The target is a YdhG-like domain-containing protein from Gammaproteobacteria. Its site spans a helical surface, a neighbouring strand and nearby loops.

Target sequence: MDFSTSDKVNDFLSDIQSISSEQFDMVIAIRDIFLKANEELVEGIKYDGLVFNVSNILVGGIYTYKEHISIEFSNGANFIDTDSVLEGSGKKRRHLKIYESDDISQKNIAYFVNQAVNN

Starting nanobody (VHH) sequence: EVQLLESGGGEVQPGGSLRLSCAASGFTLSSYNMHWYRQAPGKQREWVSTIFADGDTRYASSVKGRFTISRDNAKNTLYLQMSSLRAEDTAVYYCAKNEGSGNLIVGAKYWGQGTLVTVKP

Predicted structure:
């Protein structure tokens, strides 16, 4: 099954689908949010996660842990985050943890993804 | 340097059993998620089983109830006990290690050379 023009992305997604169909559905939903937010995104595999670049600059990624998915934002410290929902204490990186499908809408992932890919 | 060396493959009749071993060096096996994959000739590789660093295990539906993943931390060795073997289990079996020590469910980066399991008709 081909999800992407990248063989590495297809292998990654196929492995998730085999190991956890529930996490696979969430990864696909989050990936679709990224890809729809900016037509110039290039997806790839790095650091054992699905990552997204704009103009060769890494802007974010999706990492599948045993009990949650982490959405990483390379420059998330600069985002408008009125409700302080982003996690992380580094200079630039922030993340969101997704435990179930409802978290995707409740944590307003599209809002932060748009800041990541359109700045 | 990370090294993974599989052994224990061979020819077996349907319904038979085999135990595969994967001797690990260059890292502490119990600190990482460890996996078994297999690849039949001319086919895409297929995930078989994972043992997480915390000891939890997961299995592909095609092998659940027939295969058991385990490890011996003192010997730094991963195992796959296979029973009730079927013709569709014929493949080269690989052990694999993730790059990082987190609980990432995918991301196998380091692979052994493989050991061939043949289930005869």
């Amino acid at each position: 099954m081909d999800f992407s023009t990248s063989d590495k992305v297809n292998d990654f997604l196929s492995d998730i689908q085999s190991i956890s169909s529930e996490q696979f559905d969430m990864v696909i939903a989050i990936r679709d949010i990224f890809l729809k937010a900016n037509e110039e995104l290039v997806e790839g595999i790095k650091y054992d996660g699905l990552v997204f670049n704009v103009s060769n600059i890494l802007v974010g990624g999706i990492y599948t842990y045993k009990e949650h998915i982490s959405i990483e934002f390379s420059n998330g410290a600069n985002f408008i985050d009125t409700d302080s929902v982003l996690e992380g204490s580094g200079k630039k990186r922030r993340h969101l943890k997704i435990y179930e499908s409802d978290d995707i809408s409740q944590k307003n992932i599209a809002y932060f993804v748009n800041q990541a890919v359109n700045n | 340097e990370v090294q993974l060396l599989e052994s224990g493959g061979g020819e077996v009749q349907p319904g038979g059993s085999l135990r595969l071993s994967c001797a690990a060096s260059g890292f502490t096996l119990s600190s990482y998620n460890m996996h078994w994959y297999r690849q039949a000739p001319g086919k895409q590789r297929e995930w078989v089983s994972t043992i997480f660093a915390d000891g939890d295990t997961r299995y592909a539906s095609s092998v659940k109830g027939r295969f058991t993943i385990s490890r011996d931390n003192a010997k730094n060795t991963l195992y796959l006990q296979m029973s009730s073997l079927r013709a569709e289990d014929t493949a080269v079996y690989y052990c694999a290690k993730n790059e990082g020590s987190g609980n990432l469910i995918v991301g196998a980066k380091y692979w052994g050379q493989g050991t061939l399991v043949t289930v005869k008709p």

Numbering is sequential along each chain. Initially, the binder's framework meets target D11, D15, S18 and I19, while CDR2 gathers around target K66. CDR3 follows target residues Y63 to K66 and reaches the helix at F12 and I16. All structures and outcomes here are computed predictions, untested by experiment.

## Variant 1

Is F52Y/D54Y/E99Y predicted to be deleterious to binding? Yes, severely, so the starting design remains the current lead.

In CDR2, F52 rests against target K66 and D54 forms a salt bridge with it. In CDR3, the E99 backbone hydrogen-bonds to target D48. The variant cannot be placed reliably. Lost charge pairing or added bulk may be responsible, but no single replacement can be blamed.

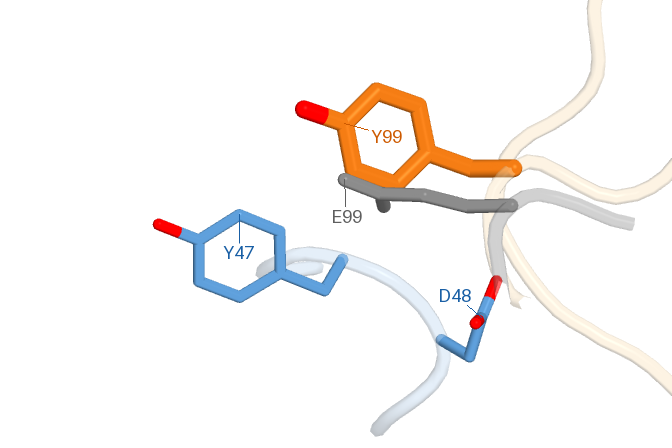
E99Y is shown near target Y47 and D48, with the old side chain gray, the new one orange and target residues blue. Here and below, any dashes link polar atoms that lie close in one sampled model; the text counts only contacts that most of the models share.

## Variant 2

What impact does L104Y/V106A have on binding strength? Predicted strength increases, and this variant becomes the current lead.

In CDR3, Y104 keeps leucine's contacts with target Y63 and Y65, reaches D48 and hydrogen-bonds to Y65. A106 still touches target F12 and I16, leaves D15 and gains a backbone hydrogen bond to T64. Binder K109 now pairs with target D15, while binder E99 loses both its bond to target D48 and their unfavorable meeting of like charges. Either replacement could account for the gain.

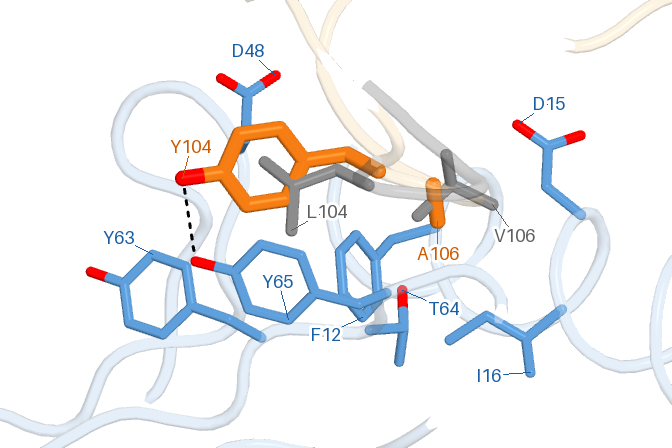
V106A and L104Y appear with target F12, D15, I16, D48 and Y63 to Y65.

## Variant 3

If the binder carried I105N, would its binding get stronger? No, it is predicted to weaken greatly.

Asparagine keeps the backbone pairing with target T64 and adds hydrogen bonds to target Q23 and the Y65 backbone. However, it loses contact with target K66, and binder N103 loses its backbone bond there. The new polar bonds apparently cannot substitute for a hydrophobic side chain beside target I19.

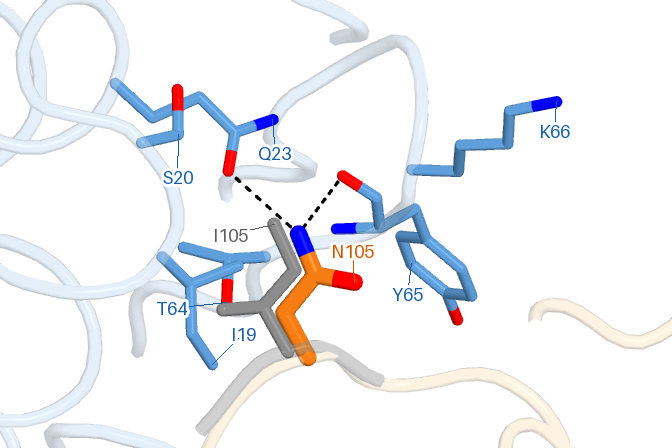
I105N is drawn among target I19, Q23 and T64 to K66.

## Variant 4

In which direction does D56E/Y104N push binding? Downward, according to the prediction.

E56 preserves the CDR2 salt bridge to target K66. N104 bonds to the backbone of target D48, but gives up the Y63 contact and the Y65 hydrogen bond. Binder N103 and K109 also lose their bonds to target K66 and D15, respectively. Removing the aromatic ring is a plausible cause, although D56E may contribute.

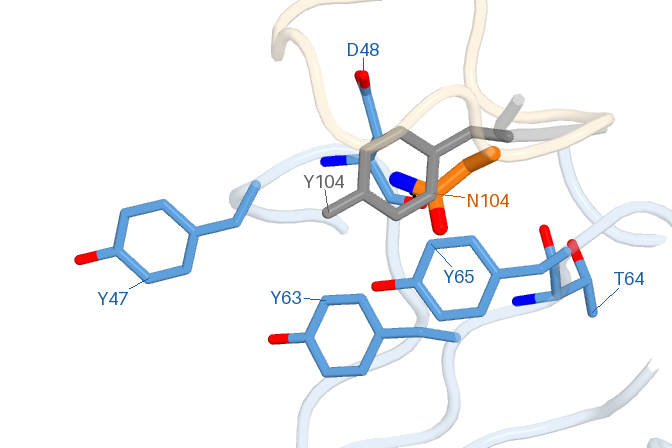
Y104N is shown with target Y47, D48 and Y63 to Y65.

## Variant 5

Would the E99R variant be preferred over the current lead for engaging the target? Yes, it is predicted to bind better and is carried forward.

Glutamate at this CDR3 position only grazes target Y47, whereas the longer arginine lies against it. A positive charge probably also suits a target loop that carries the acidic D48.

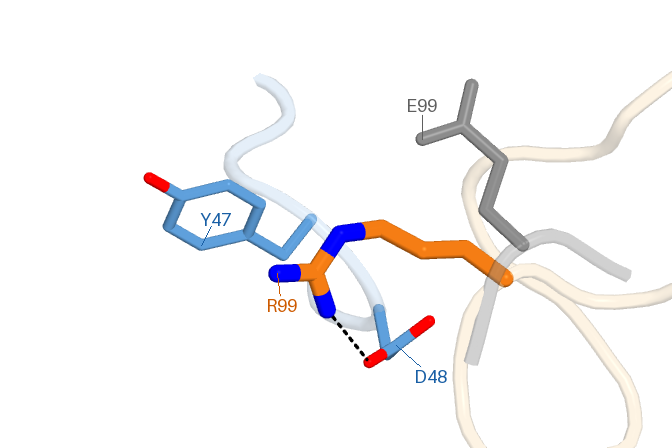
E99R appears beside target Y47 and D48.

## Variant 6

Is N103Q/Y104V/A106G deleterious to binding? Yes, modelled binding weakens.

Q103 touches target Y65 but lacks the backbone pairing with K66, and V104 no longer reaches target Y63. G106 merely brushes the target helix and loses the bond to T64. The loop seems to fit less snugly at each position, so the cost cannot be assigned to one.

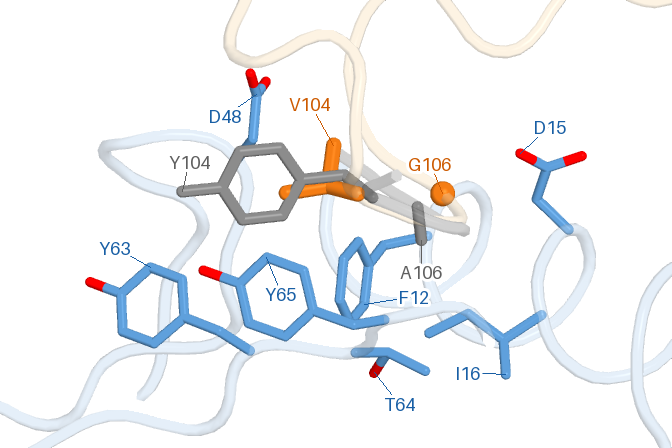
Y104V and A106G are drawn with target F12, I16, D48 and Y63 to Y65.

## Variant 7

How does D56S/G100T/G102M affect binding strength? Computed strength increases, making this the current lead.

S56 trades a salt bridge with target K66 for a hydrogen bond. In CDR3, M102 settles against target Y65, where glycine had no lasting contact. Position 100 loses its backbone bond to target D48, but binder A108 gains one, and binder R58 switches from the backbone of target I19 to that of K66. Methionine covering an aromatic ring may help, though its effect is not isolated.

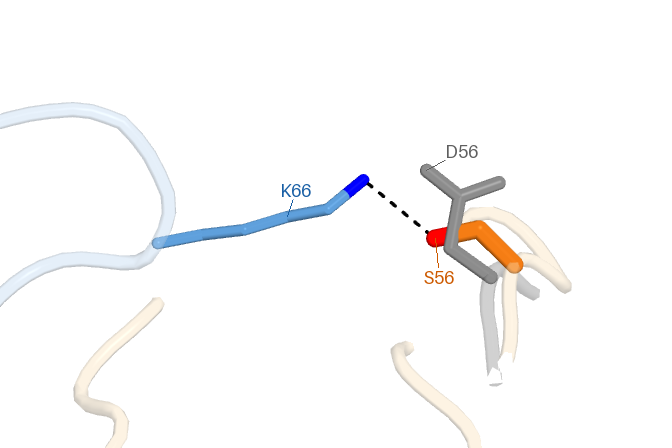
D56S is shown next to target K66.

## Variant 8

If the binder carried A106V, would it bind more strongly? No, it is expected to bind more weakly.

Valine adds contact with target D15 but loses the backbone bond to T64, and binder R99 and A108 both lose hold of target Y47. The branched side chain probably displaces the loop. This reversal suggests that alanine contributes to the gain in variant 2.

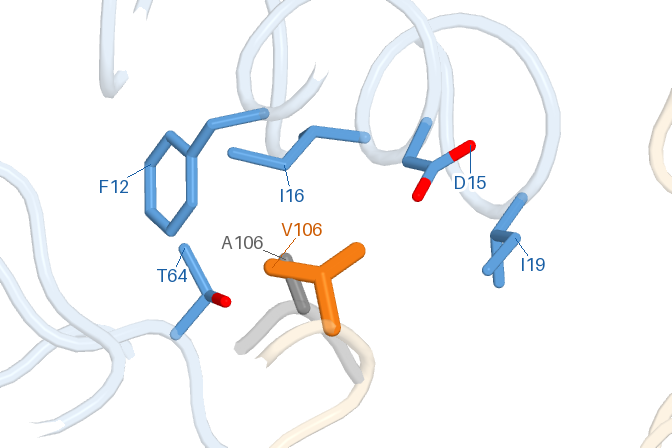
A106V appears with target F12, D15, I16, I19 and T64.

## Variant 9

Which way does F52Y/I105A/K109D move binding? Sharply downward in the model.

No dependable bound arrangement emerges, so only the old contacts offer clues. I105A trims a side chain that meets target I19 and T64, and K109D turns the partner of target D15 into a like charge. F52Y adds a hydroxyl near target K66. Any of these could contribute.

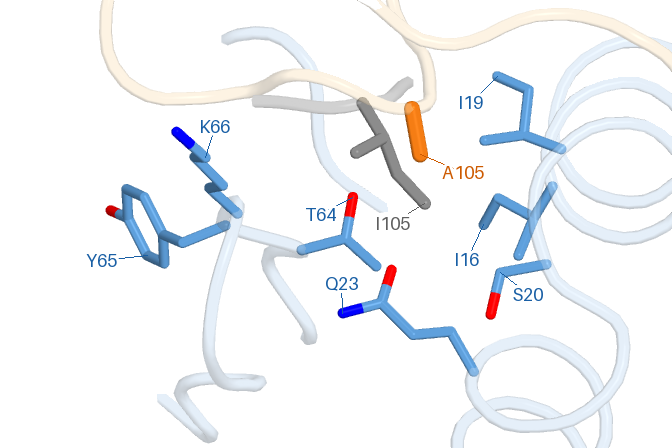
I105A is drawn with target I16, I19, Q23 and T64 to K66.

## Variant 10

Would I105D/A106I be preferred over the current lead? No, the current lead is predicted to bind far better.

The variant's position on the target is uncertain. Aspartate brings charge to the hydrophobic contact with target I19, while isoleucine adds bulk where alanine meets target F12 and I16. Both explanations agree with the earlier single replacements at these positions.

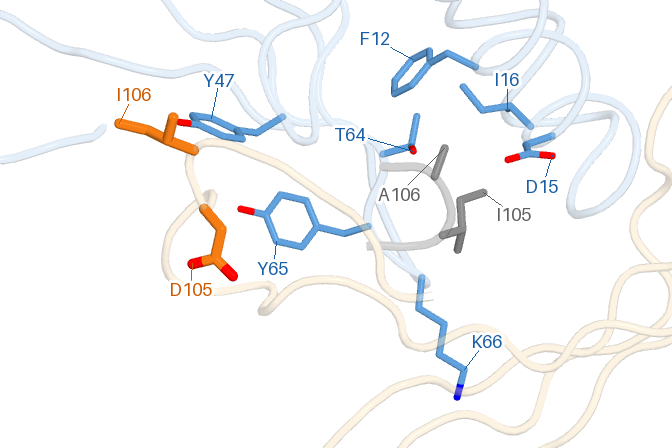
A106I and I105D are laid onto the earlier design's pose, near target F12, D15, I16, Y47 and T64 to K66.

## Variant 11

Is S56V/I105A/A108R deleterious to binding? Yes, the predicted loss is large.

V56 cannot make serine's hydrogen bond to target K66. A105 touches target I16 and I19 but loses its backbone pairing with T64. R108 stays bonded to target D48 yet loses the backbone pairing with Y47. Binder F52 and R58 also release target K66, suggesting disruption across the interface.

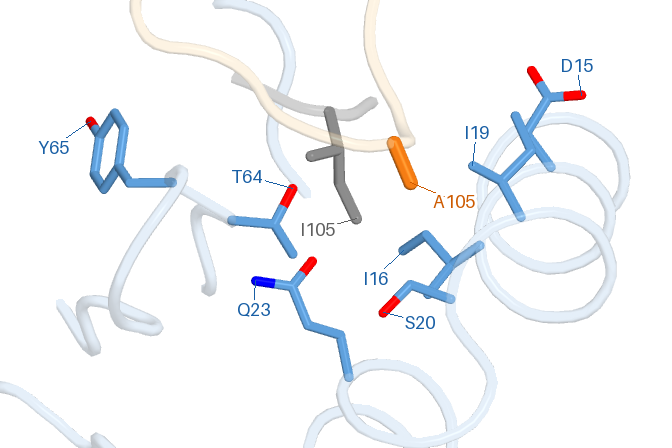
I105A is shown among target D15, I16, I19, Q23, T64 and Y65.

## Variant 12

What does S56Y/N103Y/A108N do to binding strength? Computed strength falls steeply.

Y56 finds no stable partner, and Y103 leaves target K66 for D48 and Y65. N108 hydrogen-bonds to target D48 but no longer pairs with Y47. The new contacts apparently fail to make up for the lost backbone bonds, though the replacements' shares are unknown.

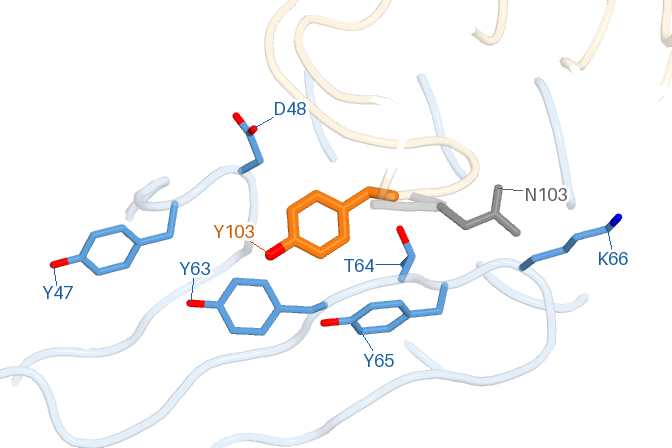
N103Y appears with target Y47, D48 and Y63 to K66.

## Variant 13

If the binder carried R58E, would binding get stronger? No, it would be much weaker in the model.

R58 in CDR2 hydrogen-bonds to the backbone of target K66. Glutamate, which lacks arginine's donor groups, makes no lasting contact. CDR3 also loses contacts with target Y47 and T64, so R58 may help position the whole binder.

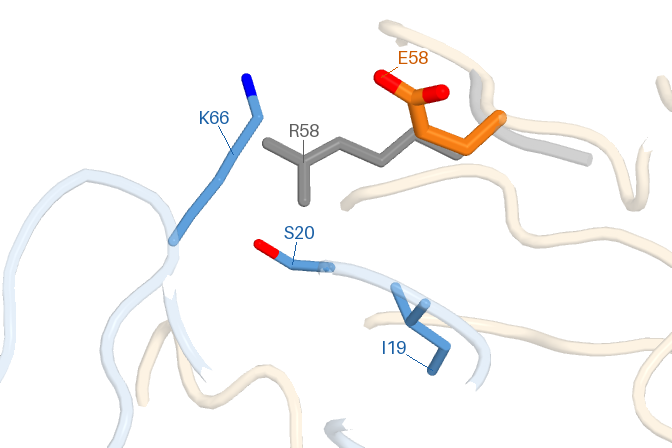
R58E is drawn near target I19, S20 and K66.

## Variant 14

In which direction does N103D/A106I push binding? Far downward, by prediction.

D103 keeps its backbone bond to target K66 but no longer rests against that residue. I106 touches more of the target helix, adding D15 and I19, yet loses the bond to T64. Binder R99 and A108 release target Y47, as they do with A106V. Crowding at 106 is again plausible, although N103D may add to the loss.

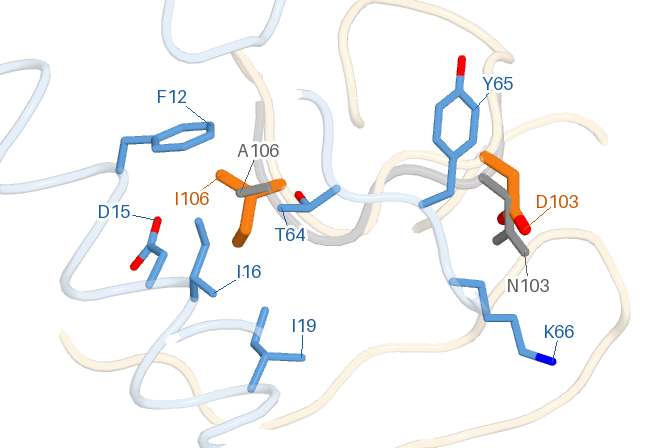
A106I and N103D are shown with target F12, D15, I16, I19 and T64 to K66.

## Variant 15

Would the D54E variant be preferred over the current lead? No, predicted binding is about the same, and the current lead stays.

The longer acid keeps the salt bridge to target K66, suggesting that either length serves. Binder R58 loses its bond to the target backbone without evident cost, so that bond alone probably does not explain the R58E result.

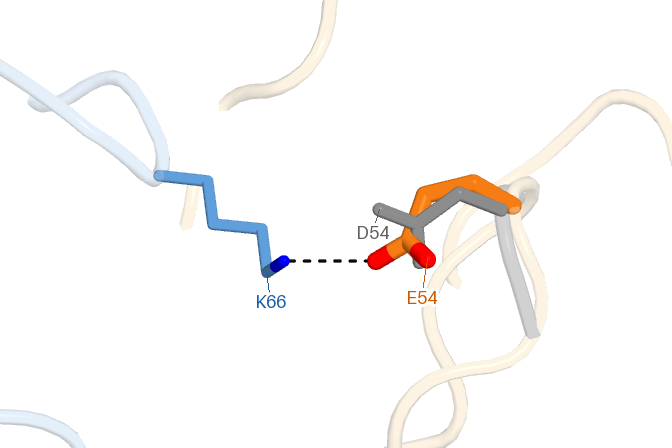
D54E appears beside target K66.

## Variant 16

Is G107K deleterious to binding? Yes, it is predicted to be highly damaging.

G107 in CDR3 lightly touches target F12, Y47 and D48. With lysine, no reliable complex is obtained. There may be no room for a long side chain, or the loop may need glycine's backbone flexibility.

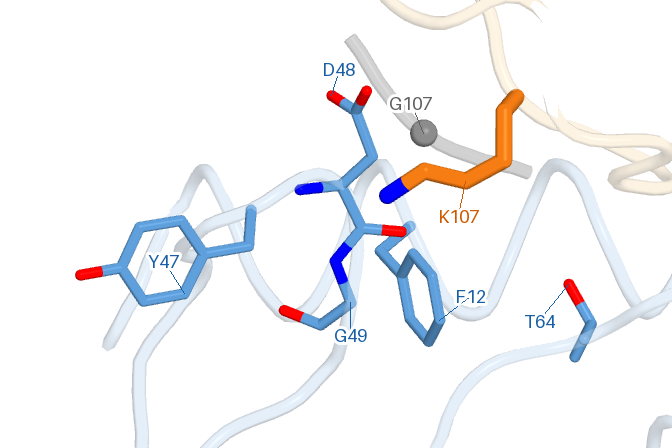
G107K is drawn among target F12, Y47, D48, G49 and T64.

## What the target wants

The best design is variant 7, which carries D56S/E99R/G100T/G102M/L104Y/V106A and is predicted to bind far better than the starting nanobody.

Its sequence: EVQLLESGGGEVQPGGSLRLSCAASGFTLSSYNMHWYRQAPGKQREWVSTIFADGSTRYASSVKGRFTISRDNAKNTLYLQMSSLRAEDTAVYYCAKNRTSMNYIAGAKYWGQGTLVTVKP

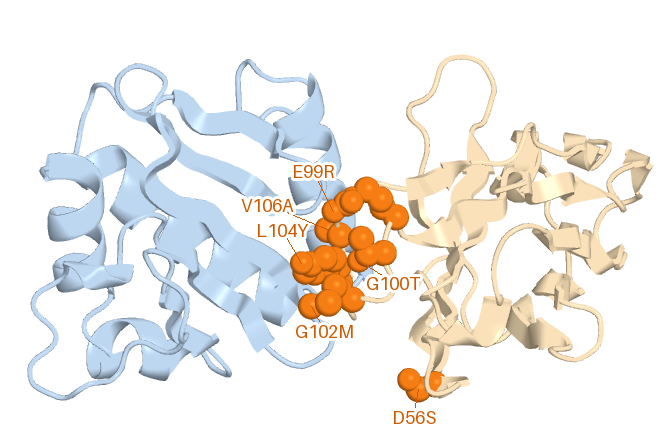
The whole final complex shows the target in pale blue, the binder in pale orange and side chains that differ from the start as orange spheres.

The predictions favor a CDR3 held by backbone hydrogen bonds: N103 to target K66, I105 and A106 to target T64, and A108 to target Y47 and D48. Its preferred side chains are a large hydrophobic one at 105, alanine at 106 and none at 107. Arginine suits 99, where in the final model it lies against target Y47 and forms a salt bridge with D48. An aromatic residue at 104 and methionine at 102 cover target Y65, though neither is tested alone.

Outside CDR3, the favored design surrounds target K66 with F52, an acid at 54, S56 and R58. Framework Y37 and W47 meet the target helix, where K109 of CDR3 also pairs with target D15.

The predictions argue against polar residues at 105, branched bulk at 106, lysine at 107 and charge reversal at 58. Extra contacts tend not to pay when they come at the expense of CDR3's backbone bonds to the target.